# A nanobody against citrate lyase acyl carrier protein

## The starting interface

The starting design is a 117-residue nanobody (VHH) modelled against citrate lyase acyl carrier protein from Bacillota. All structures and outcomes here come from computer prediction rather than experiment.

Target sequence: MKILNTAVAGTLESSDVYVKVEPSDTLEISIESVVYNQFAEEIRASVESVLNELGVESGKISINDKGAIDCVIQARVETAIKRAGGNH

Starting design: QVQLVESGGGLVQSGDSLRLSCTASGRISDLDRLGWYRQAPGKRRELVADIDSNGNTNYADSVKGRFTISRDNTKDTVYLQMNSLKPEDTAVYYCNAFNKEKNTYYWGKGTQVTVSS

Predicted starting complex, target first:
């Protein structure tokens, strides 16, 4: 899938994650989290797993995590990518 | 933002050597970690080697003793010297960088390495 438009998913509420995706010629993943020091690598791995599964090769993915579990992070990333790469 | 461009991939025979290069659009001295990952068809992307800003290196067990990562801050380039190549090293090799200040990971588009028996 390709990121063709800017899109968002999720919220900044407790236990949720806010995901923004934007078109880019590079692949960039930016992570902010209330549990950054403890779980940054796990969060990155969860995001990259979804990008790999969906075949995303470029774009800017911005994560603002408020304590979401991995399956929520993955769901919001997938939703944002589908919103960004679907219908025009 | 940092653009990473890989080069040096190709088709080689078992036992051959290749040197991969990854050139950054910005100064690599500003990056906290630089590295190489690879992905074979149908497999997960795996770490091959990385190097931090202090020169500390880390290698996957499967490449220890055969591969060497290095960096040249004056050329904004990270290298992967791959010796004694095997068919199982066949993959797309991706350059990766991490900027801790921005909490941002950057990826290149990859270069194909194919090792025939």
């Amino acid at each position: 899938m390709k990121i063709l438009n800017t899109a968002v998913a999720g919220t900044l509420e407790s236990s949720d994650v806010y995901v923004k995706v934007e078109p880019s010629d590079t692949l960039e993943i930016s992570i902010e989290s209330v549990v950054y020091n403890q779980f940054a690598e796990e969060i990155r791995a969860s995001v990259e797993s979804v990008l790999n599964e969906l075949g995303v090769e470029s774009g800017k993915i911005s994560i603002n995590d408020k304590g979401a579990i991995d399956c929520v992070i993955q769901a919001r990333v997938e939703t944002a990518i589908k919103r960004a790469g679907g219908n025009h | 933002q940092v653009q990473l461009v890989e080069s040096g991939g190709g088709l080689v025979q078992s036992g051959d050597s290749l040197r991969l290069s990854c050139t950054a659009s910005g100064r690599i001295s500003d990056l906290d970690r630089l590295g190489w990952y690879r992905q074979a068809p149908g497999k997960r992307r795996e770490l091959v080697a990385d190097i931090d800003s202090n020169g500390n290196t880390n290698y996957a067990d499967s490449v220890k003793g055969r591969f060497t990562i290095s960096r040249d801050n004056t050329k904004d380039t990270v290298y992967l010297q791959m010796n004694s190549l095997k068919p199982e090293d066949t993959a797309v090799y991706y350059c990766n960088a991490f900027n801790k200040e921005k909490n941002t990971y950057y990826w290149g588009k990859g270069t194909q390495v194919t090792v025939s028996s």

Numbering runs sequentially along each chain and follows no antibody scheme. The binder lays the end of CDR3 alongside a target strand, with Asn103, Tyr105 and framework Trp107 forming backbone hydrogen bonds to target Ile31, Ile29 and Leu27, respectively. Their side chains reach the target's helical residues Tyr36, Arg44 and Glu48. Between them, binder Thr104 and Tyr106 meet target Ser30 and Glu28. At the margins, binder Gln3 touches target Thr26, and binder Gln39 hydrogen-bonds to target Asn52.

Each design mutates the baseline, meaning the best design so far. Mutated positions always belong to the binder.

## CDR3 along the target strand

Design 1 changes Arg33 to Lys and Asn103 to Lys. Arg33, in CDR1, has no steady target contact, while Asn103 hydrogen-bonds to target Ile31 and Tyr36 and packs against that tyrosine. This binder is predicted to engage the target far more tightly, and it becomes the baseline. Lys103 keeps the backbone pairing and Tyr36 packing and adds a salt bridge to target Glu32; binder Tyr105 gains a hydrogen bond to target Glu41. Since Lys33 also makes no steady contact, the new charge pair is the likelier explanation, though neither mutation is tested alone.

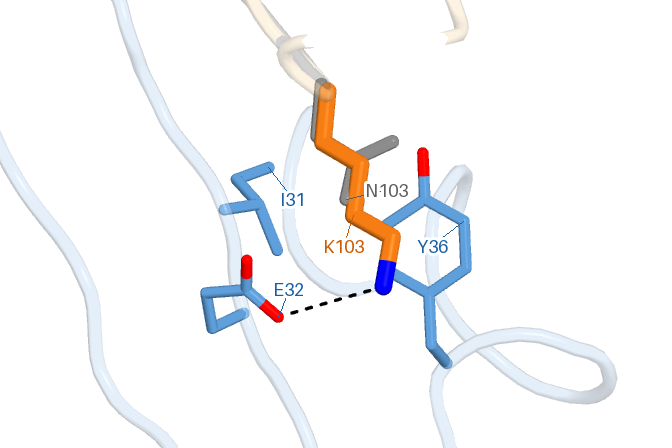
Asn103 to Lys beside target Ile31, Glu32 and Tyr36, with the old side chain gray, the new one orange and target residues blue. In every panel, a dashed line is a polar contact in that particular model; a bond that most other predictions lack is treated as absent in the text.

Design 2 changes Tyr105 to Trp and Tyr106 to Trp. Tyr105 packs against target Ile31 and Arg44 and hydrogen-bonds to Glu41; Tyr106 rests on target Glu28. The computed result is a gain in binding, and both mutations carry forward. Trp105 gives up the Glu41 bond but reaches target Ala40, while Trp106 adds a hydrogen bond to Glu28. The larger rings may cover the surface more fully.

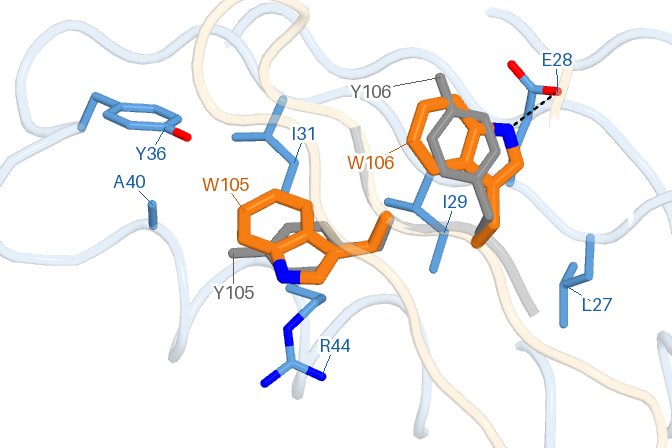
Tyr105 to Trp and Tyr106 to Trp, with target Glu28, Ile31, Ala40 and Arg44.

Design 3 changes Phe98 to Leu and Trp106 to His. Phe98, earlier in CDR3, only grazes target Tyr36, and Trp106 packs against and hydrogen-bonds to target Glu28. There is reason to expect weaker binding, so the baseline stands. Leu98 has no lasting contact, and His106 keeps only the packing. The missing hydrogen bond may account for part of the loss.

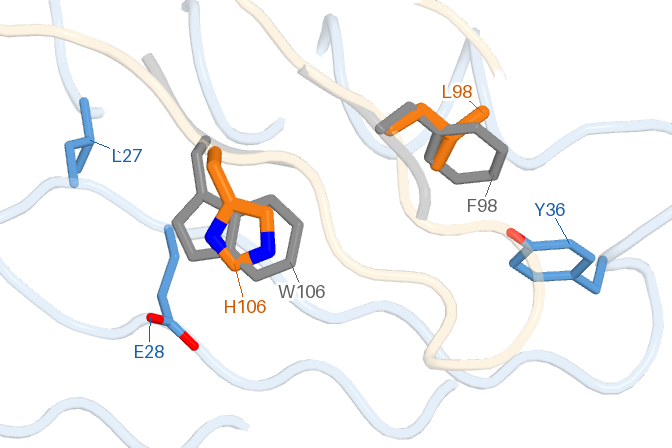
Phe98 to Leu and Trp106 to His, with target Leu27, Glu28 and Tyr36.

## Side chains facing target Glu28, Ser30 and Glu32

Design 4 changes Lys103 to Trp and Thr104 to Trp, replacing the salt bridge partner of target Glu32 and the hydrogen-bond partner of target Ser30. Modelling suggests much poorer binding. No reliable complex emerges, so new contacts cannot be read. Two bulky neighbours may be hard to fit where polar contacts held the strand.

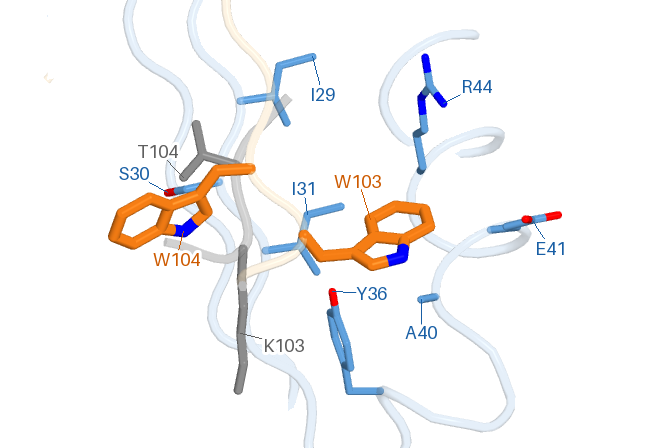
Lys103 to Trp and Thr104 to Trp, with target Ser30, Ile31 and Tyr36.

Design 5 changes Lys103 to Ser and Trp106 to Val. The old residues contact target Glu32 and Glu28, respectively. Once these mutations are made, the predicted interaction is severely undermined, and the binder's placement is uncertain. Both replacements are short and probably cannot reproduce the glutamate contacts.

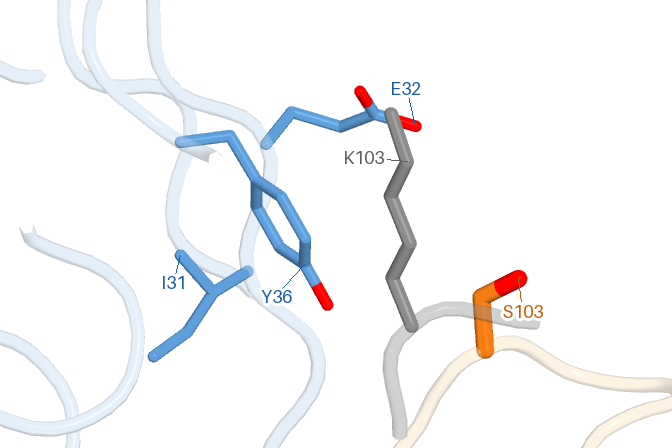
Lys103 to Ser, laid onto the baseline pose, with target Ile31, Glu32 and Tyr36.

Design 6 changes Phe98 to Gly and Trp105 to Leu. Phe98 brushes target Tyr36, while Trp105 covers target Ile31, Ala40 and Arg44. This binder is predicted to engage far less tightly and has no dependable pose. Leucine offers less packing surface and glycine may loosen the loop; either could be responsible.

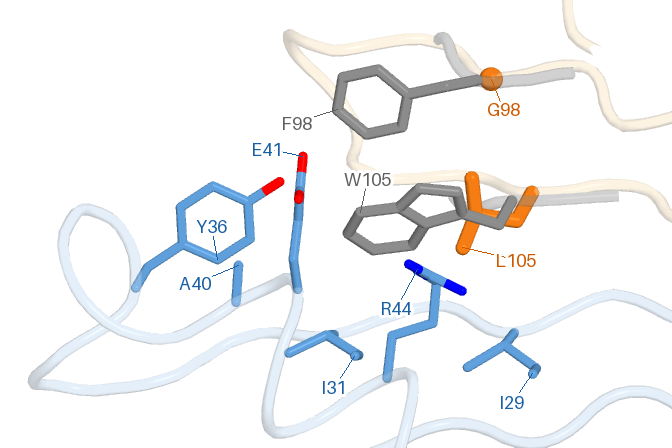
Phe98 to Gly and Trp105 to Leu, laid onto the baseline pose, with target Ile31, Tyr36, Ala40 and Arg44.

Design 7 changes Lys103 to Trp and Trp106 to His, at the positions contacting target Glu32 and Glu28. The computed result is a loss in binding. Trp103 keeps the backbone pairing and packs against target Tyr36, Asn37 and Ala40, while His106 packs on Glu28 without a hydrogen bond. Binder Trp107 gains packing on target Ile29 but loses its bond to Glu48. A large ring can therefore fit at 103, but the extra packing apparently does not repay the lost polar contacts.

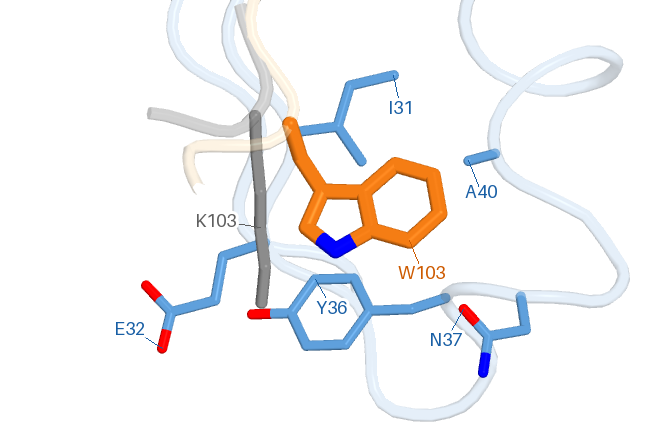
Lys103 to Trp, with target Glu32, Tyr36, Asn37 and Ala40.

Design 8 changes Thr104 to Asp and Trp105 to Tyr. Thr104 hydrogen-bonds to target Ser30, and Trp105 lies across target Ile31, Ala40 and Arg44. Binding is expected to be much weaker, with no trustworthy pose. Tyrosine at 105 supports a complex in earlier designs, so suspicion falls on the aspartate, a negative charge near target Glu28 and Glu32.

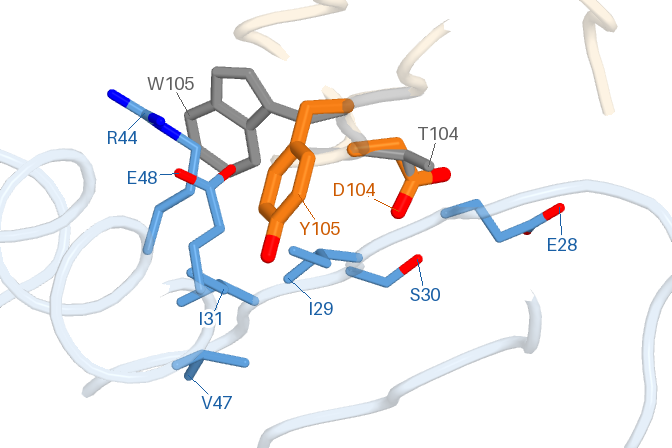
Thr104 to Asp and Trp105 to Tyr, laid onto the baseline pose, with target Glu28, Ser30, Ile31 and Arg44.

Design 9 changes Lys103 to Phe and Trp106 to Ile, replacing the partners of target Glu32 and Glu28. Modelling suggests far poorer binding and cannot place the binder with confidence. Neither new side chain can hydrogen-bond, which plausibly leaves both glutamates without a suitable partner.

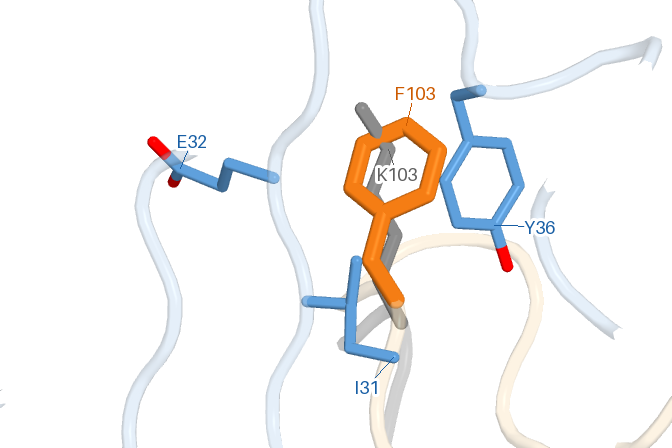
Lys103 to Phe, with target Ile31, Glu32 and Tyr36.

Design 10 changes Thr104 to Asp and Trp106 to Phe. The old side chains hydrogen-bond to target Ser30 and Glu28. With these mutations, the predicted interaction is badly weakened, and the pose is unresolved. Aspartate may again be repelled by the acidic strand, while phenylalanine has no donor for Glu28.

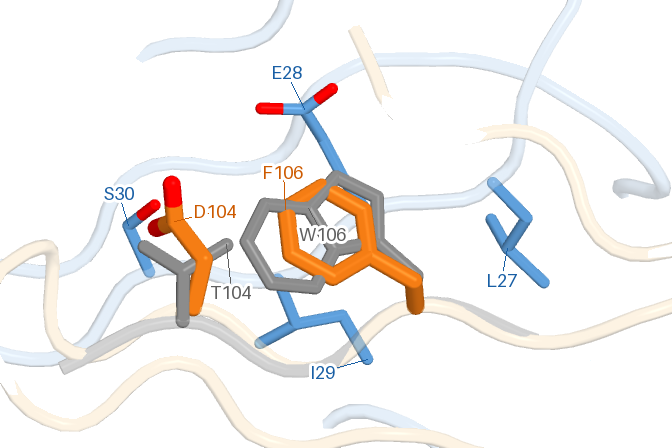
Thr104 to Asp and Trp106 to Phe, laid onto the baseline pose, with target Glu28, Ile29 and Ser30.

## Target Tyr36 and the neighbouring strand

Design 11 changes Phe98 to Tyr and Trp106 to Arg. Phe98 makes only glancing contact with target Tyr36; Trp106 packs against and hydrogen-bonds to target Glu28. This binder is predicted to engage more tightly and becomes the baseline. Tyr98 hydrogen-bonds to Tyr36, and Arg106 forms a salt bridge with Glu28 while still packing against it.

The framework contacts also shift. Binder Arg44 packs on target Asn52, and binder Arg45 hydrogen-bonds to Asn52 and the backbone of target Glu57. Binder Gln3 leaves target Thr26, and binder Trp107 loses its hydrogen bond to target Glu48. Better charge matching is a likely contributor, although the two mutations cannot be credited separately.

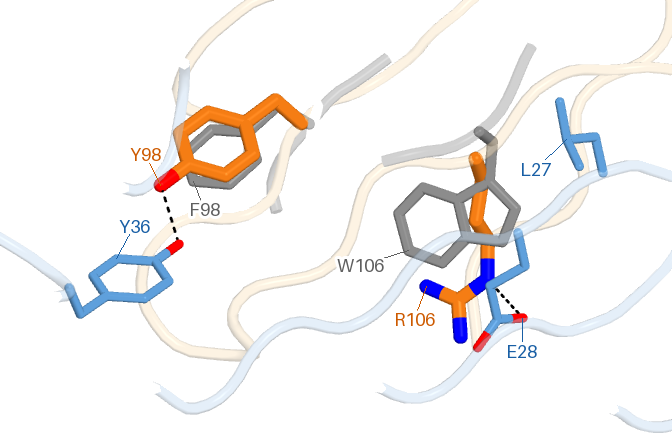
Phe98 to Tyr and Trp106 to Arg, with target Leu27, Glu28 and Tyr36.

Design 12 changes Tyr98 to Phe and Lys103 to Asn. Both old residues contact target Tyr36, and Lys103 also pairs with target Glu32. The computed result is a loss in binding relative to the new baseline. Phe98 makes no steady contact, and Asn103 retains only its backbone bond to target Ile31. Removing the hydroxyl and the positive charge probably leaves this end of the interface poorly secured.

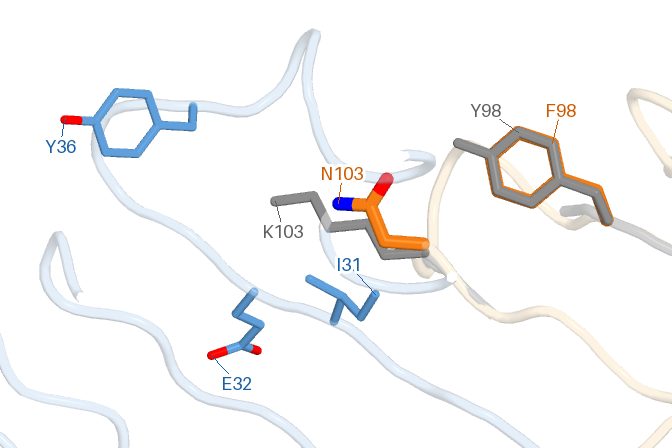
Tyr98 to Phe and Lys103 to Asn, with target Ile31, Glu32 and Tyr36.

Design 13 changes Lys103 to Asn and Arg106 to Tyr, replacing the residues salt-bridged to target Glu32 and Glu28. There is reason to expect much weaker binding. Asn103 hydrogen-bonds to target Tyr36 and Tyr106 packs on Glu28, but both salt bridges disappear. The framework contacts with target Asn52 and Glu57 also go, while those of binder Gln3 and Trp107 return. Neutral partners seem a poor substitute on this acidic strand.

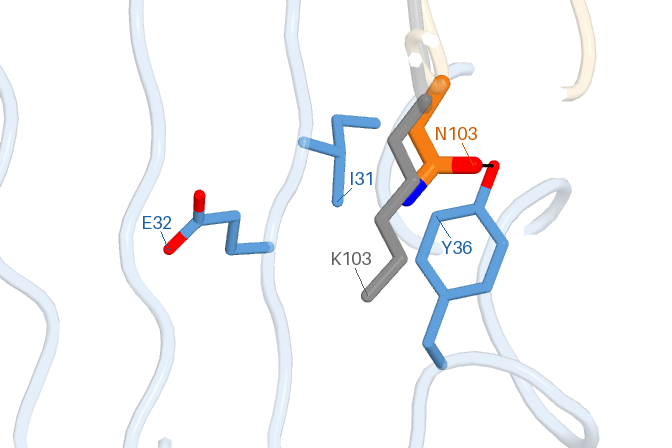
Lys103 to Asn, with target Ile31, Glu32 and Tyr36.

Design 14 changes Tyr98 to Met and Trp105 to Tyr. Tyr98 hydrogen-bonds to target Tyr36, and Trp105 packs against target Ile31, Ala40 and Arg44. Modelling suggests much poorer binding and yields no convincing arrangement. Methionine is unlikely to replace the hydrogen bond and tyrosine is smaller than tryptophan, but without a pose the size of the loss is unexplained.

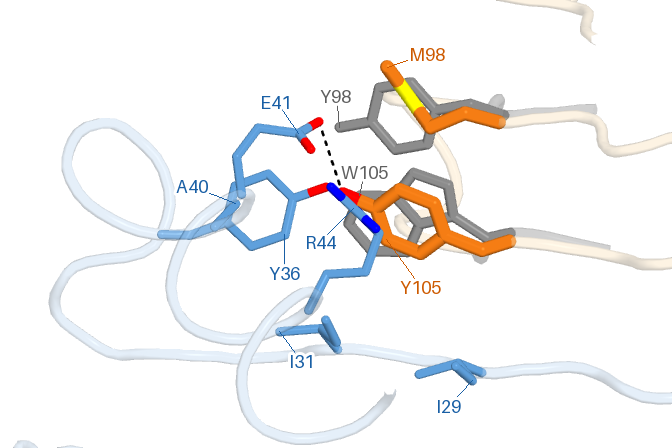
Tyr98 to Met and Trp105 to Tyr, with target Ile31, Tyr36, Ala40 and Arg44.

Design 15 changes Tyr98 to His and Trp105 to Phe, at the same contacts with target Tyr36 and the Ile31, Ala40 and Arg44 patch. The predicted interaction is preserved at about its existing level, and the baseline stays. His98 keeps the hydrogen bond, and Phe105 covers the patch and touches target Glu41. Binder Thr104 now packs on target Ser30 without hydrogen-bonding to it. A polar ring at 98 and a nonpolar ring at 105 appear able to do the same jobs as the residues they replace.

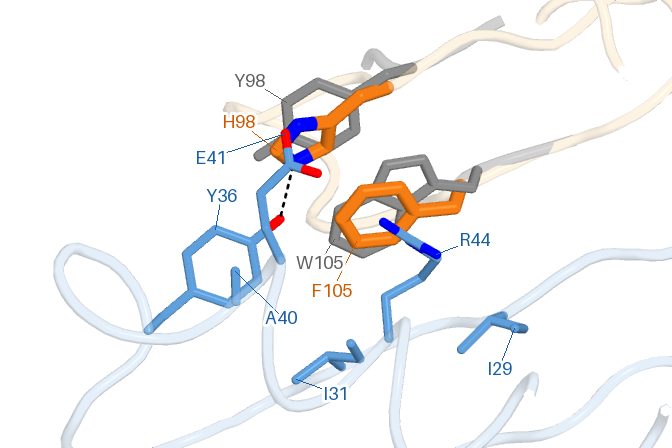
Tyr98 to His and Trp105 to Phe, with target Ile31, Tyr36, Ala40, Glu41 and Arg44.

Design 16 changes Tyr98 to Asp and Arg106 to Phe. The old residues hydrogen-bond to target Tyr36 and form a salt bridge with target Glu28, respectively. This binder is predicted to engage far less tightly. Asp98 forms a salt bridge with target Arg44, but the Tyr36 bond is gone and Phe106 merely packs on Glu28. The framework again loses target Asn52 and Glu57. The new charge pair apparently cannot offset these losses.

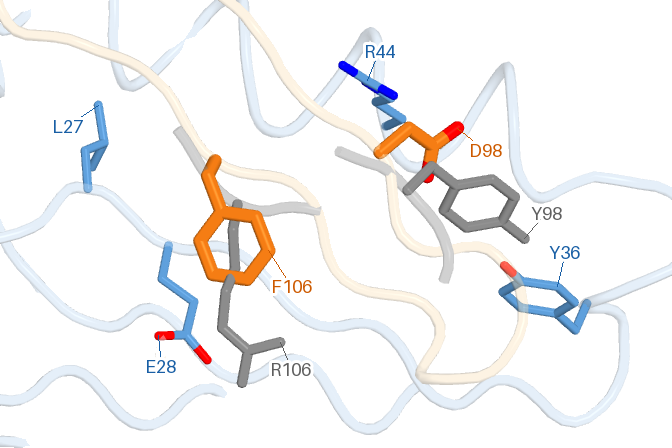
Tyr98 to Asp and Arg106 to Phe, with target Glu28, Tyr36 and Arg44.

## The middle of the paired strand

Design 17 changes Trp105 to Tyr and Arg106 to Tyr. Trp105 covers target Ile31, Ala40 and Arg44, and Arg106 pairs with target Glu28. The computed result is a large loss in binding. Tyr105 misses Ala40, and Tyr106 makes no salt bridge. As in designs 13 and 16, the framework contacts with target Asn52 and Glu57 vanish, suggesting that Arg106 helps set how the whole binder sits.

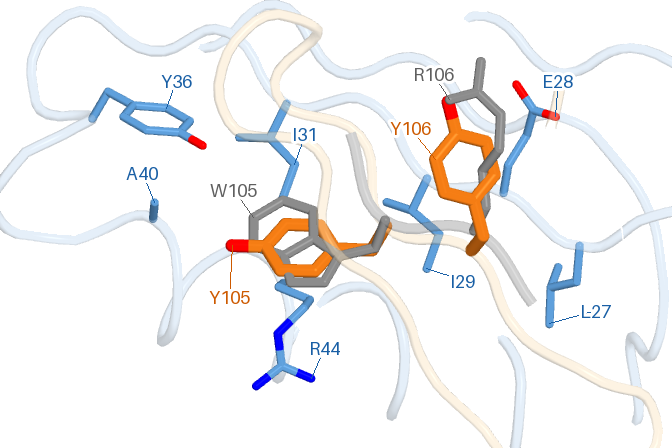
Trp105 to Tyr and Arg106 to Tyr, with target Glu28, Ile31, Ala40 and Arg44.

Design 18 changes Lys103 to Asn and Trp105 to Asp. Lys103 pairs with target Glu32, while Trp105 packs between the target's strand and helix. Binding is expected to be far weaker, and no reliable pose is found. Besides the removal of a salt bridge partner, a small charged group probably suits the nonpolar surface of target Ile31 and Ala40 poorly.

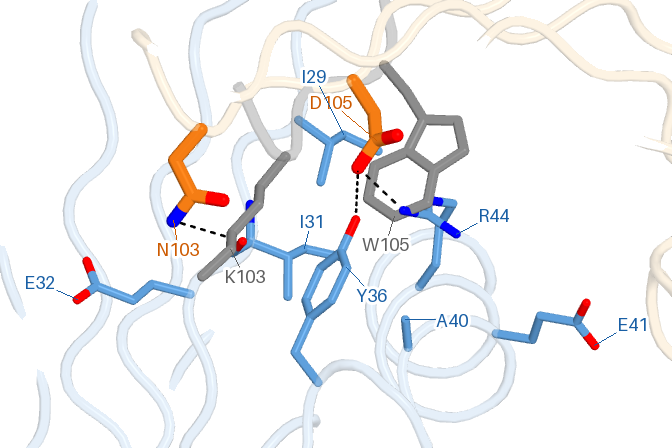
Lys103 to Asn and Trp105 to Asp, with target Ile31, Glu32, Ala40 and Arg44.

Design 19 changes Thr104 to Glu and Arg106 to Asn. Both old residues touch target Glu28, and Thr104 also hydrogen-bonds to target Ser30. Modelling suggests much poorer binding, with the binder's position left in doubt. Adding a negative charge while removing a positive one plausibly turns attraction to this strand into repulsion.

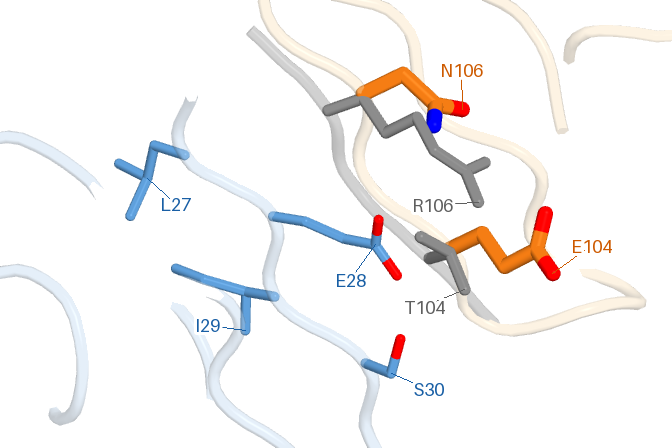
Thr104 to Glu and Arg106 to Asn, laid onto the baseline pose, with target Glu28, Ile29 and Ser30.

## The complete interface

Design 11 is the best overall, with a confidently modelled interface and predicted binding far stronger than that of the starting design. It differs from the start by Arg33 to Lys, Phe98 to Tyr, Asn103 to Lys, Tyr105 to Trp and Tyr106 to Arg.

Final design: QVQLVESGGGLVQSGDSLRLSCTASGRISDLDKLGWYRQAPGKRRELVADIDSNGNTNYADSVKGRFTISRDNTKDTVYLQMNSLKPEDTAVYYCNAYNKEKKTWRWGKGTQVTVSS

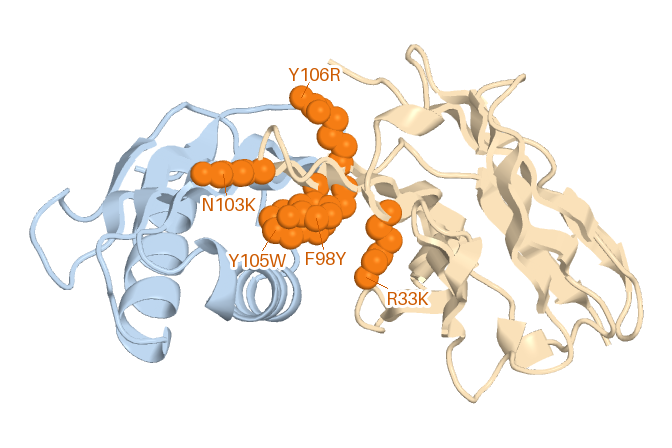
The whole final complex, with the target pale blue, the binder pale orange and side chains that differ from the start as orange spheres.

The predictions favor a binder whose positions 103, 105 and 107 pair through their backbones with target Ile31, Ile29 and Leu27. Long, positive side chains suit the strand's glutamates: Lys103 for target Glu32 and Arg106 for target Glu28. Between them, the predictions favor a small, neutral Thr104 beside target Ser30 and a broad ring at 105 over target Ile31, Ala40 and Arg44. Position 98 is best served by a ring that hydrogen-bonds to target Tyr36. Tyr98 with Trp105 and His98 with Phe105 fare about equally. Binder Trp107, Arg44, Arg45 and Lys109 complete the interface, though none is varied here.

The predictions disfavor acidic or bulky residues at 104, small or nonaromatic residues at 105, and loss of the positive charge at 103 or 106. Every design carries two mutations, so these preferences are inferred from patterns across pairs.